Engineer: What is the target?

Analyst: It is a bacterial DUF4440 domain-containing protein, and the sequence may cover just one domain of it.

Engineer: And where is the site?

Analyst: It lies mostly on beta strands, with a few loop residues alongside.

Engineer: Here is the target sequence: MKNKILFFLLFWLLLGNAFAQKAKTDTAGTAAILQVLNKQVQAWNQGDITSFMAGYWNSPDLVFVSGTTSTKGWQPTLERYQKTYSSRAKMGTLKFSNLQVSALAKDSAIVLGNWALTRANDHPHGEFTLKFRKFKNGWQIVRDQTTQY

The starting design is a 93-residue minibinder: DDEDDDEEERAELKRALYRIEIIIVRATGNREIFEEFADIIFAVPESGLESLRKKRDKLLQFIKDNEEFLERNMSPESAEALRSALRVLASFQ

A model of the two together, with the target as the first chain:
Amino acid sequence: MKNKILFFLLFWLLLGNAFAQKAKTDTAGTAAILQVLNKQVQAWNQGDITSFMAGYWNSPDLVFVSGTTSTKGWQPTLERYQKTYSSRAKMGTLKFSNLQVSALAKDSAIVLGNWALTRANDHPHGEFTLKFRKFKNGWQIVRDQTTQY
Amino acid sequence: DDEDDDEEERAELKRALYRIEIIIVRATGNREIFEEFADIIFAVPESGLESLRKKRDKLLQFIKDNEEFLERNMSPESAEALRSALRVLASFQ
Repeated sequence: MKNKILFFLLFWLLLGNAFAQKAKTDTAGTAAILQVLNKQVQAWNQGDITSFMAGYWNSPDLVFVSGTTSTKGWQPTLERYQKTYSSRAKMGTLKFSNLQVSALAKDSAIVLGNWALTRANDHPHGEFTLKFRKFKNGWQIVRDQTTQY
Repeated sequence: DDEDDDEEERAELKRALYRIEIIIVRATGNREIFEEFADIIFAVPESGLESLRKKRDKLLQFIKDNEEFLERNMSPESAEALRSALRVLASFQ
């Protein structure tokens, strides 16, 4: 009796997760997307821009926009980050805030947020809009629009 | 020269369109309006000025078609930000 009740609860939880995942595709997808962003912050704060770039779609079709300047491709985007943030002091300590994830489909989402760097003498900060897609190996950023205030 | 002007106009138009997208996404939590919005966001490659103008026209039509809904569901501050961003967008060809 105890084991059959547990199986029924697990079955309902699995069905609820499937329907809640579809009705709440955003909840499971949201957690996975937020984990991508959390890993990016961790990598940045360890001074590891290459690991930070793992959150981005490794494709020549990646689009990165900062201000009025557009960069196409994963490799050129990496190089742009490396040039702009050429030392640990320039990288500072990154924080994201005000994150809003809007899952549009099972495999696509928009993320809004604010970014800030804490550095010895300044606090660059701004906002971003990220377009995510879910690939076989997980969620990745396919478009990044970032603005500095 | 014309190529530099087109590149600058393309970059400025791209930024203006993204500003409007940010305002609408932040101001609304309605998934139904986001689903209509998704076709605009994901369908247009932002590779050239003509493609950006097509995106602008679709975005403007979306805003017009949903004007009453947006007005009811946006704070006064968000609605003013949208109007200001639309005035900037109107300065393009």

How firm is our footing?

Analyst: Every structure, and every gain, loss or tie, is a computational estimate rather than a measurement. The starting design, our initial lead, cannot be placed on the target with confidence.

Engineer: The first trial is p.Arg19His/p.Val25Met, both in the binder's helix 1. What happens?

Analyst: The pair is predicted to bind better, and it becomes the current lead. There is now a credible pose, in which Met25 rests against the target's Ile110 and Leu112 and makes a backbone hydrogen bond to target Gln100. His19 has no consistent partner. A long, flexible, nonpolar methionine suits that hydrophobic patch, but the changes arrive together, so neither can take the credit alone.

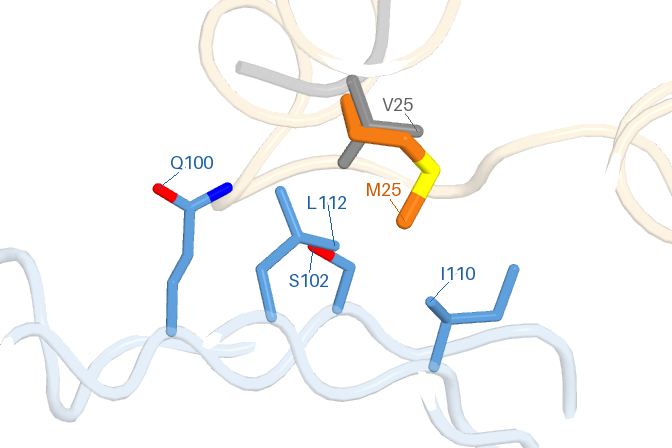
The p.Val25Met change near target Gln100, Ser102, Ile110 and Leu112, with the old side chain gray, the new one orange and target residues blue. Here and below, any dashes link polar atoms that lie close in one sampled model; the text counts only contacts that most of the models share.

Engineer: What about p.Asn30Leu, in the loop after helix 1?

Analyst: Predicted affinity is lower, so the change is dropped. Binder Asn30 has no stable contact with the target in the current lead, yet with leucine the pose becomes uncertain. No lost contact explains that. Asparagine often supports tight turns, so it may be shaping the loop.

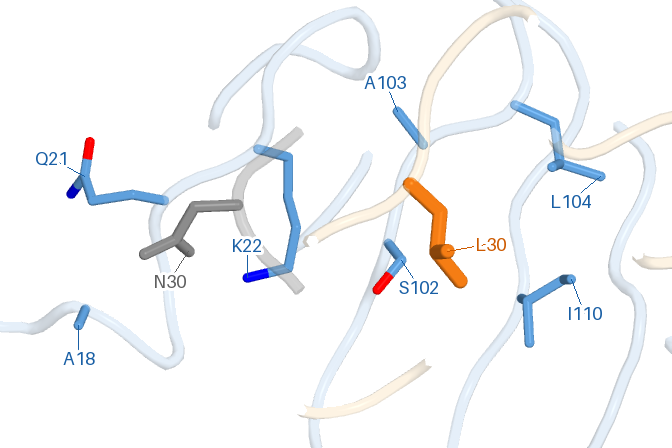
The p.Asn30Leu variant laid onto the earlier pose, near target Ser102, Ala103, Leu104 and Ile110.

Engineer: How does p.Glu35Asp fare, in helix 2?

Analyst: It comes out far behind in the prediction and is discarded. Binder Glu35 forms a salt bridge with target Lys131, while the aspartate variant has no reliable placement. Aspartate keeps the charge but is one carbon shorter and less comfortable in a helix, so reach or helix stability could be the problem.

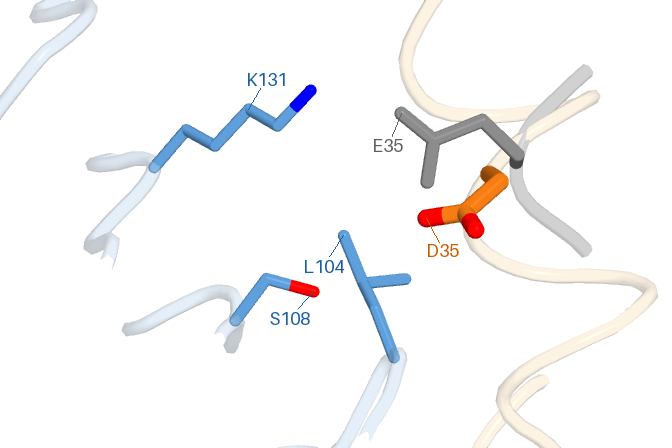
The p.Glu35Asp variant laid onto the earlier pose, near target Leu104, Ser108 and Lys131.

Engineer: And p.Tyr18His, back in helix 1?

Analyst: The calculation favors it, and it is carried forward. Binder Tyr18 lies against target Gln145 and Thr147. His18 keeps those neighbors, adds Glu127, Phe128 and Thr146, and hydrogen-bonds to Thr129 and Thr147. A smaller ring with nitrogens that can donate or accept hydrogen bonds plausibly fits this polar surface better.

The binder also shifts. Its His19 and Glu21 gain hydrogen bonds to target Glu127 and Gln145 respectively, and its Arg10 meets target Thr68. In exchange, binder Ile22 leaves target Leu112 and Met25 leaves target Ile110.

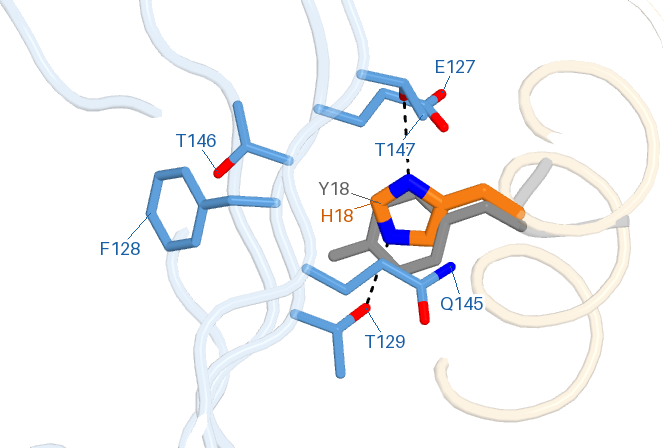
The p.Tyr18His change, with the old binder laid onto the new pose, among target Glu127, Phe128, Thr129, Gln145, Thr146 and Thr147.

Engineer: What does p.Phe42Ser do in helix 2?

Analyst: That variant is predicted to bind far worse, and phenylalanine stays. Binder Phe42 nestles among target Ile110, Thr129, Lys131 and Arg143, with a backbone hydrogen bond to Arg143. With serine, no trustworthy pose emerges. A large ring can cover both isoleucine and the carbon stems of lysine and arginine, so a small polar side chain probably removes an anchor.

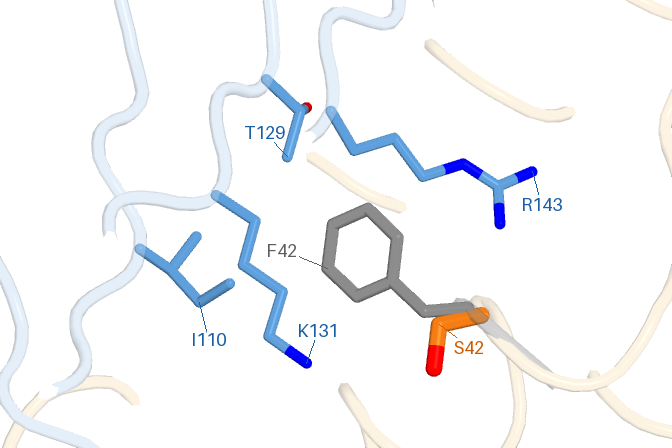
The p.Phe42Ser variant laid onto the earlier pose, near target Ile110, Thr129, Lys131 and Arg143.

Engineer: Take p.Ile22Val/p.Phe34Ile, in helices 1 and 2 respectively.

Analyst: This pair comes out ahead in the prediction, and both changes join the current lead. Binder Val22 touches target Glu127, as isoleucine does. Binder Phe34 spans target Ser102, Leu104 and Ile110, whereas Ile34 meets only Leu104. The pose moves, so smaller side chains may let the helices settle differently. The contacts alone don't explain the gain or show which change matters.

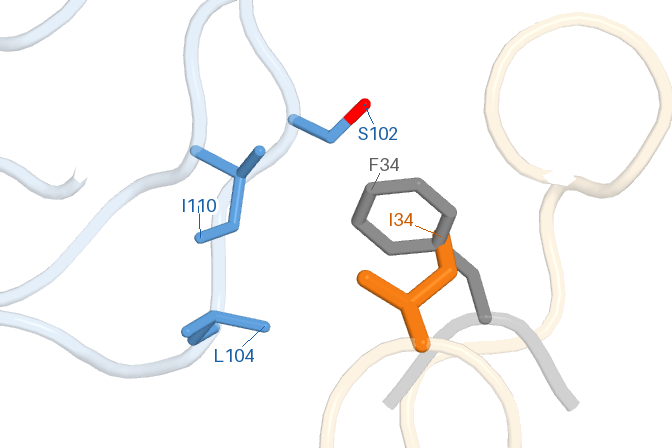
The p.Phe34Ile change beside target Ser102, Leu104 and Ile110.

Engineer: How about p.Ala11Phe, early in helix 1?

Analyst: Predicted affinity is higher, and the change is kept. Binder Ala11 only grazes target Thr68, while Phe11 reaches Gln148. As the pose adjusts, binder Arg10 hydrogen-bonds to target Thr68, Lys14 lies against target Thr147 and Ile41 meets target Thr129, though His18 lets go of target Thr146. The ring seems to fill space that alanine leaves empty.

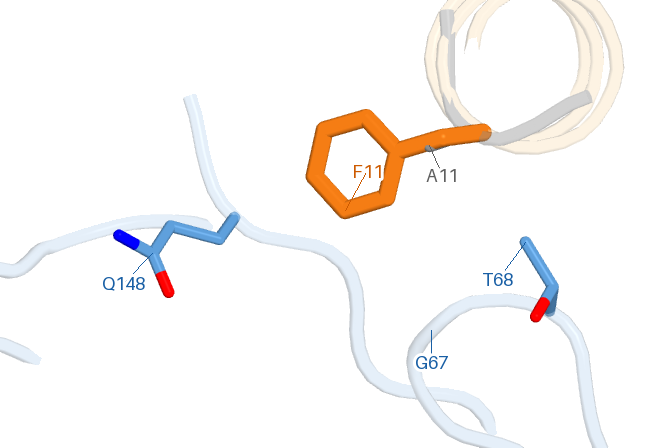
The p.Ala11Phe change near target Gly67, Thr68 and Gln148.

Engineer: What comes of p.Glu21Ala/p.Gly48Asp, in helix 1 and the loop after helix 2?

Analyst: The calculation strongly disfavors the pair, so neither is adopted. Binder Glu21 hydrogen-bonds to target Gln145, which an alanine side chain cannot do, and Ala21 merely brushes target Leu112. Position 48 makes no lasting contact in either form.

The pose shifts, giving binder Lys14 a salt bridge with target Glu127 but costing its bond to the backbone of target Gly67. Binder Arg10 also loses target Thr68. The missing glutamate is a plausible cause, but so is replacing a flexible loop glycine.

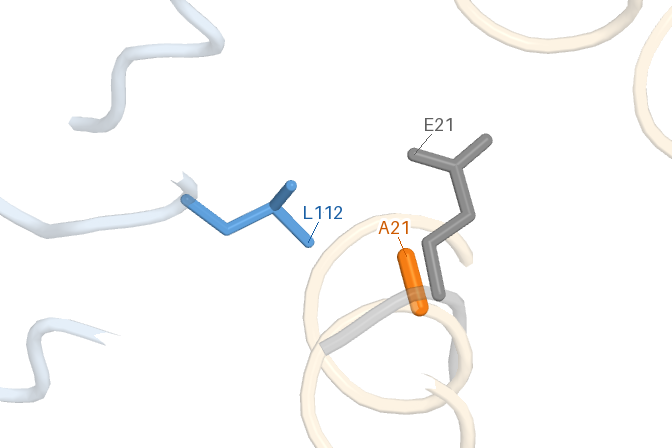
The p.Glu21Ala change, with the old binder laid onto the new pose, near target Leu112.

Engineer: And p.Arg10Thr/p.Val22Lys, both in helix 1?

Analyst: Predicted affinity is much lower, and the current lead stands. Binder Lys22 turns valine's simple contact with target Glu127 into a salt bridge, but Thr10 loses the packing and hydrogen bond that arginine makes with target Thr68. In the altered pose, binder Phe11 parts from target Gln148, and Arg15 from both Gln148 and Tyr149. Either change could be responsible, and a new salt bridge evidently doesn't guarantee a predicted gain.

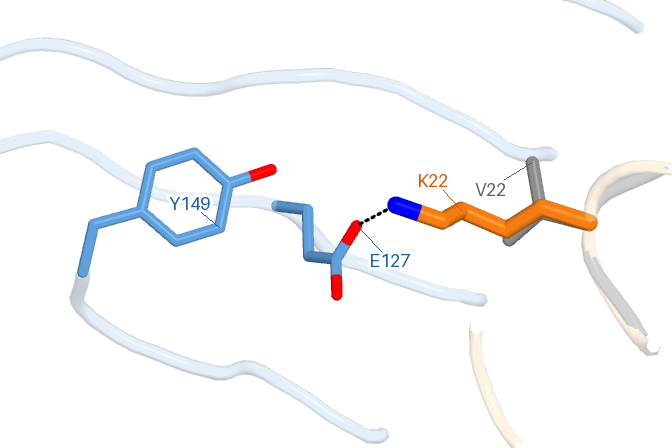
The p.Val22Lys change, with the old binder laid onto the new pose, near target Glu127 and Tyr149.

Engineer: What about p.Val44Phe, in the loop after helix 2?

Analyst: It is predicted to bind better and becomes the current lead. Binder Val44 skims target Ser70, and Phe44 has no persistent target contact, so direct contacts don't explain the result. The effect may come through the accompanying shift in pose. Binder Glu7 now touches target Thr68, Arg10 moves its hydrogen bond to that threonine's backbone, and binder Ala38 meets target Leu104.

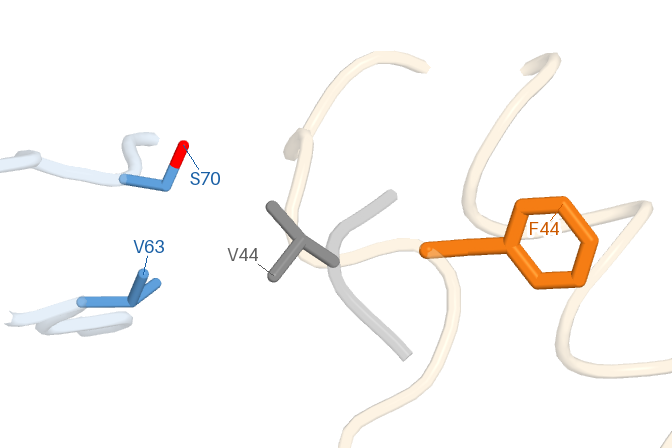
The p.Val44Phe change near target Val63 and Ser70.

Engineer: How does p.Ile41Val do, in helix 2?

Analyst: It comes out behind in the prediction and is set aside. Binder Ile41 sits against target Thr129, while valine, one carbon smaller, makes only glancing contact with Thr129 and Gln145. Binder Phe44 picks up target Val65 and Gln145, but hydrogen bonds from Arg10 to target Thr68 and from Asn30 to target Ser102 disappear, as does Phe11's contact with target Gln148. Isoleucine's extra bulk may help seat the binder.

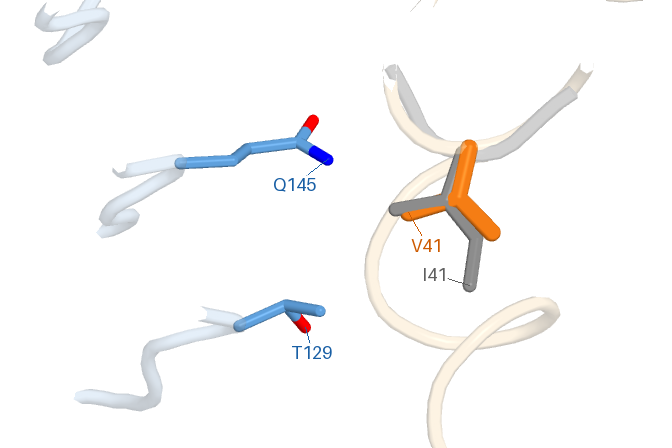
The p.Ile41Val change beside target Thr129 and Gln145.

Engineer: What is the result for p.Pro45Gly, in the loop after helix 2?

Analyst: The prediction puts it far behind, so proline remains. Binder Pro45 leans on target Val63. Glycine trades that for a backbone hydrogen bond to target Ser70, while binder Phe11 and Asn30 lose target Gln148 and Ser102 respectively. Proline offers both a nonpolar surface and a stiff backbone, and losing these probably outweighs the new bond.

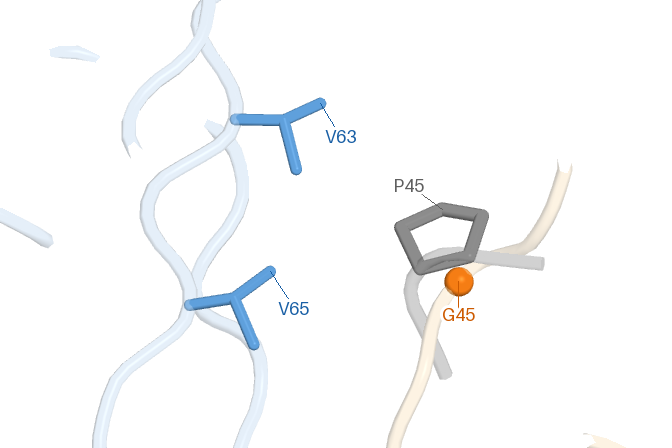
The p.Pro45Gly change near target Val63 and Val65.

Engineer: And p.Arg10Trp, in helix 1?

Analyst: It is disfavored by the calculation, and arginine is retained. Binder Trp10 still touches target Thr68 but lacks the hydrogen bond to its backbone. The pose moves, and binder Lys14 switches its hydrogen bond from target Gly67 to Thr147. Binder Ile34 and Ile41 gain contacts, but Phe11 and Arg15 lose theirs with target Gln148. Like the threonine variant, this suggests that the position benefits from a long, flexible hydrogen-bond donor.

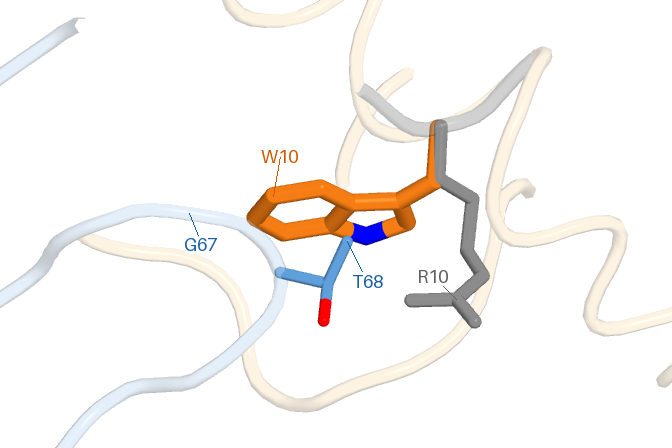
The p.Arg10Trp change, with the old binder laid onto the new pose, near target Gly67 and Thr68.

Engineer: What about p.Ile41Val/p.Asn73Val, in helices 2 and 3?

Analyst: Together they are predicted to bind worse, and neither is kept. Binder Val41 gives up isoleucine's packing on target Thr129 and makes a backbone hydrogen bond to target Gln145. Position 73 has no steady partner either way. Binder Met25 and Gly29 gain contacts, but Phe11 and Asn30 again lose target Gln148 and Ser102. The result agrees with Val41 alone, and Val73 does not rescue it.

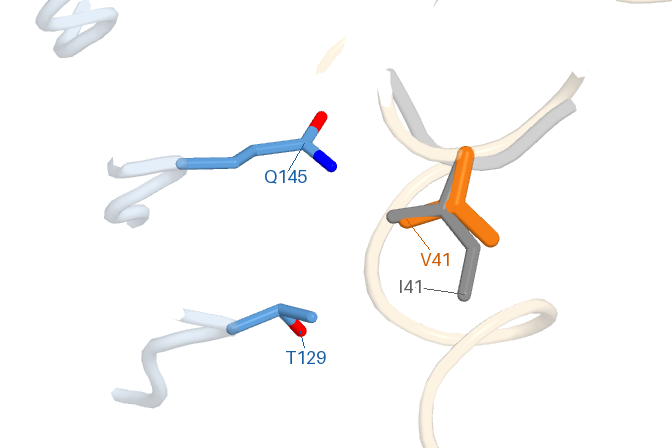
The p.Ile41Val change in this paired variant, beside target Thr129 and Gln145.

Engineer: How does p.Val88Ile turn out, in helix 4?

Analyst: Predicted affinity is essentially unchanged, so the current lead stays. Neither side chain engages the target consistently, which fits a neutral result. Binder Asn30 loses target Ser102 here too, so that loss alone probably doesn't explain the earlier setbacks.

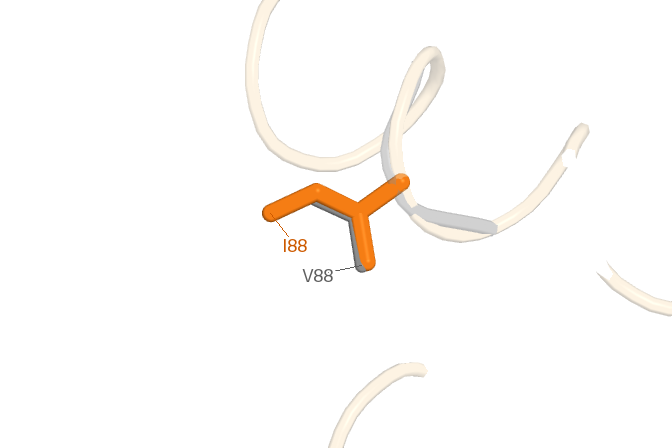
The p.Val88Ile change, with the old binder laid onto the new pose and no target residue close enough to draw.

Engineer: Which design is best overall?

Analyst: The one carrying p.Ala11Phe/p.Tyr18His/p.Arg19His/p.Ile22Val/p.Val25Met/p.Phe34Ile/p.Val44Phe. It is predicted to bind far better than the start, with a confidently modelled interface.

Its sequence is: DDEDDDEEERFELKRALHHIEVIIMRATGNREIIEEFADIIFAFPESGLESLRKKRDKLLQFIKDNEEFLERNMSPESAEALRSALRVLASFQ

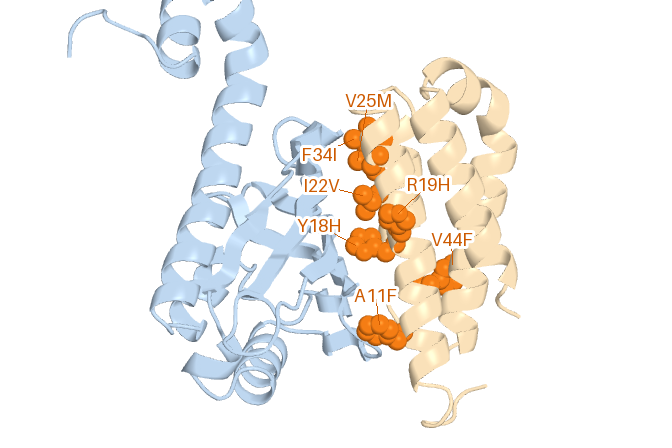
The whole final complex, with the target pale blue, the binder pale orange and side chains that differ from the start as orange spheres.

Engineer: So what does this target want from a binder?

Analyst: The predictions favor a helix 1 that matches the target's polar strands and loops. That means a long donor at binder position 10 for target Thr68, an aromatic ring at 11 for Gln148, and a compact hydrogen-bonding ring at 18 for Thr129 and Thr147. In the final model, binder Lys14, Arg15, His19 and Glu21 add hydrogen bonds, and Met25 covers target Ile110 and Leu112, though none is tested alone.

Along helix 2 and its loop, they favor a large hydrophobic side chain at binder position 42 for the patch around target Ile110, isoleucine at 41 for Thr129, and proline at 45 for Val63. Glutamate at 35, asparagine at 30 and phenylalanine at 44 are also preferred, although Glu35's salt bridge is not among the final contacts and Phe44 seems to act indirectly.

The predictions argue against shrinking binder positions 35, 41 and 42, putting glycine at 45, or giving up Arg10's hydrogen bond. A new salt bridge or hydrogen bond is not enough when established contacts are lost with it.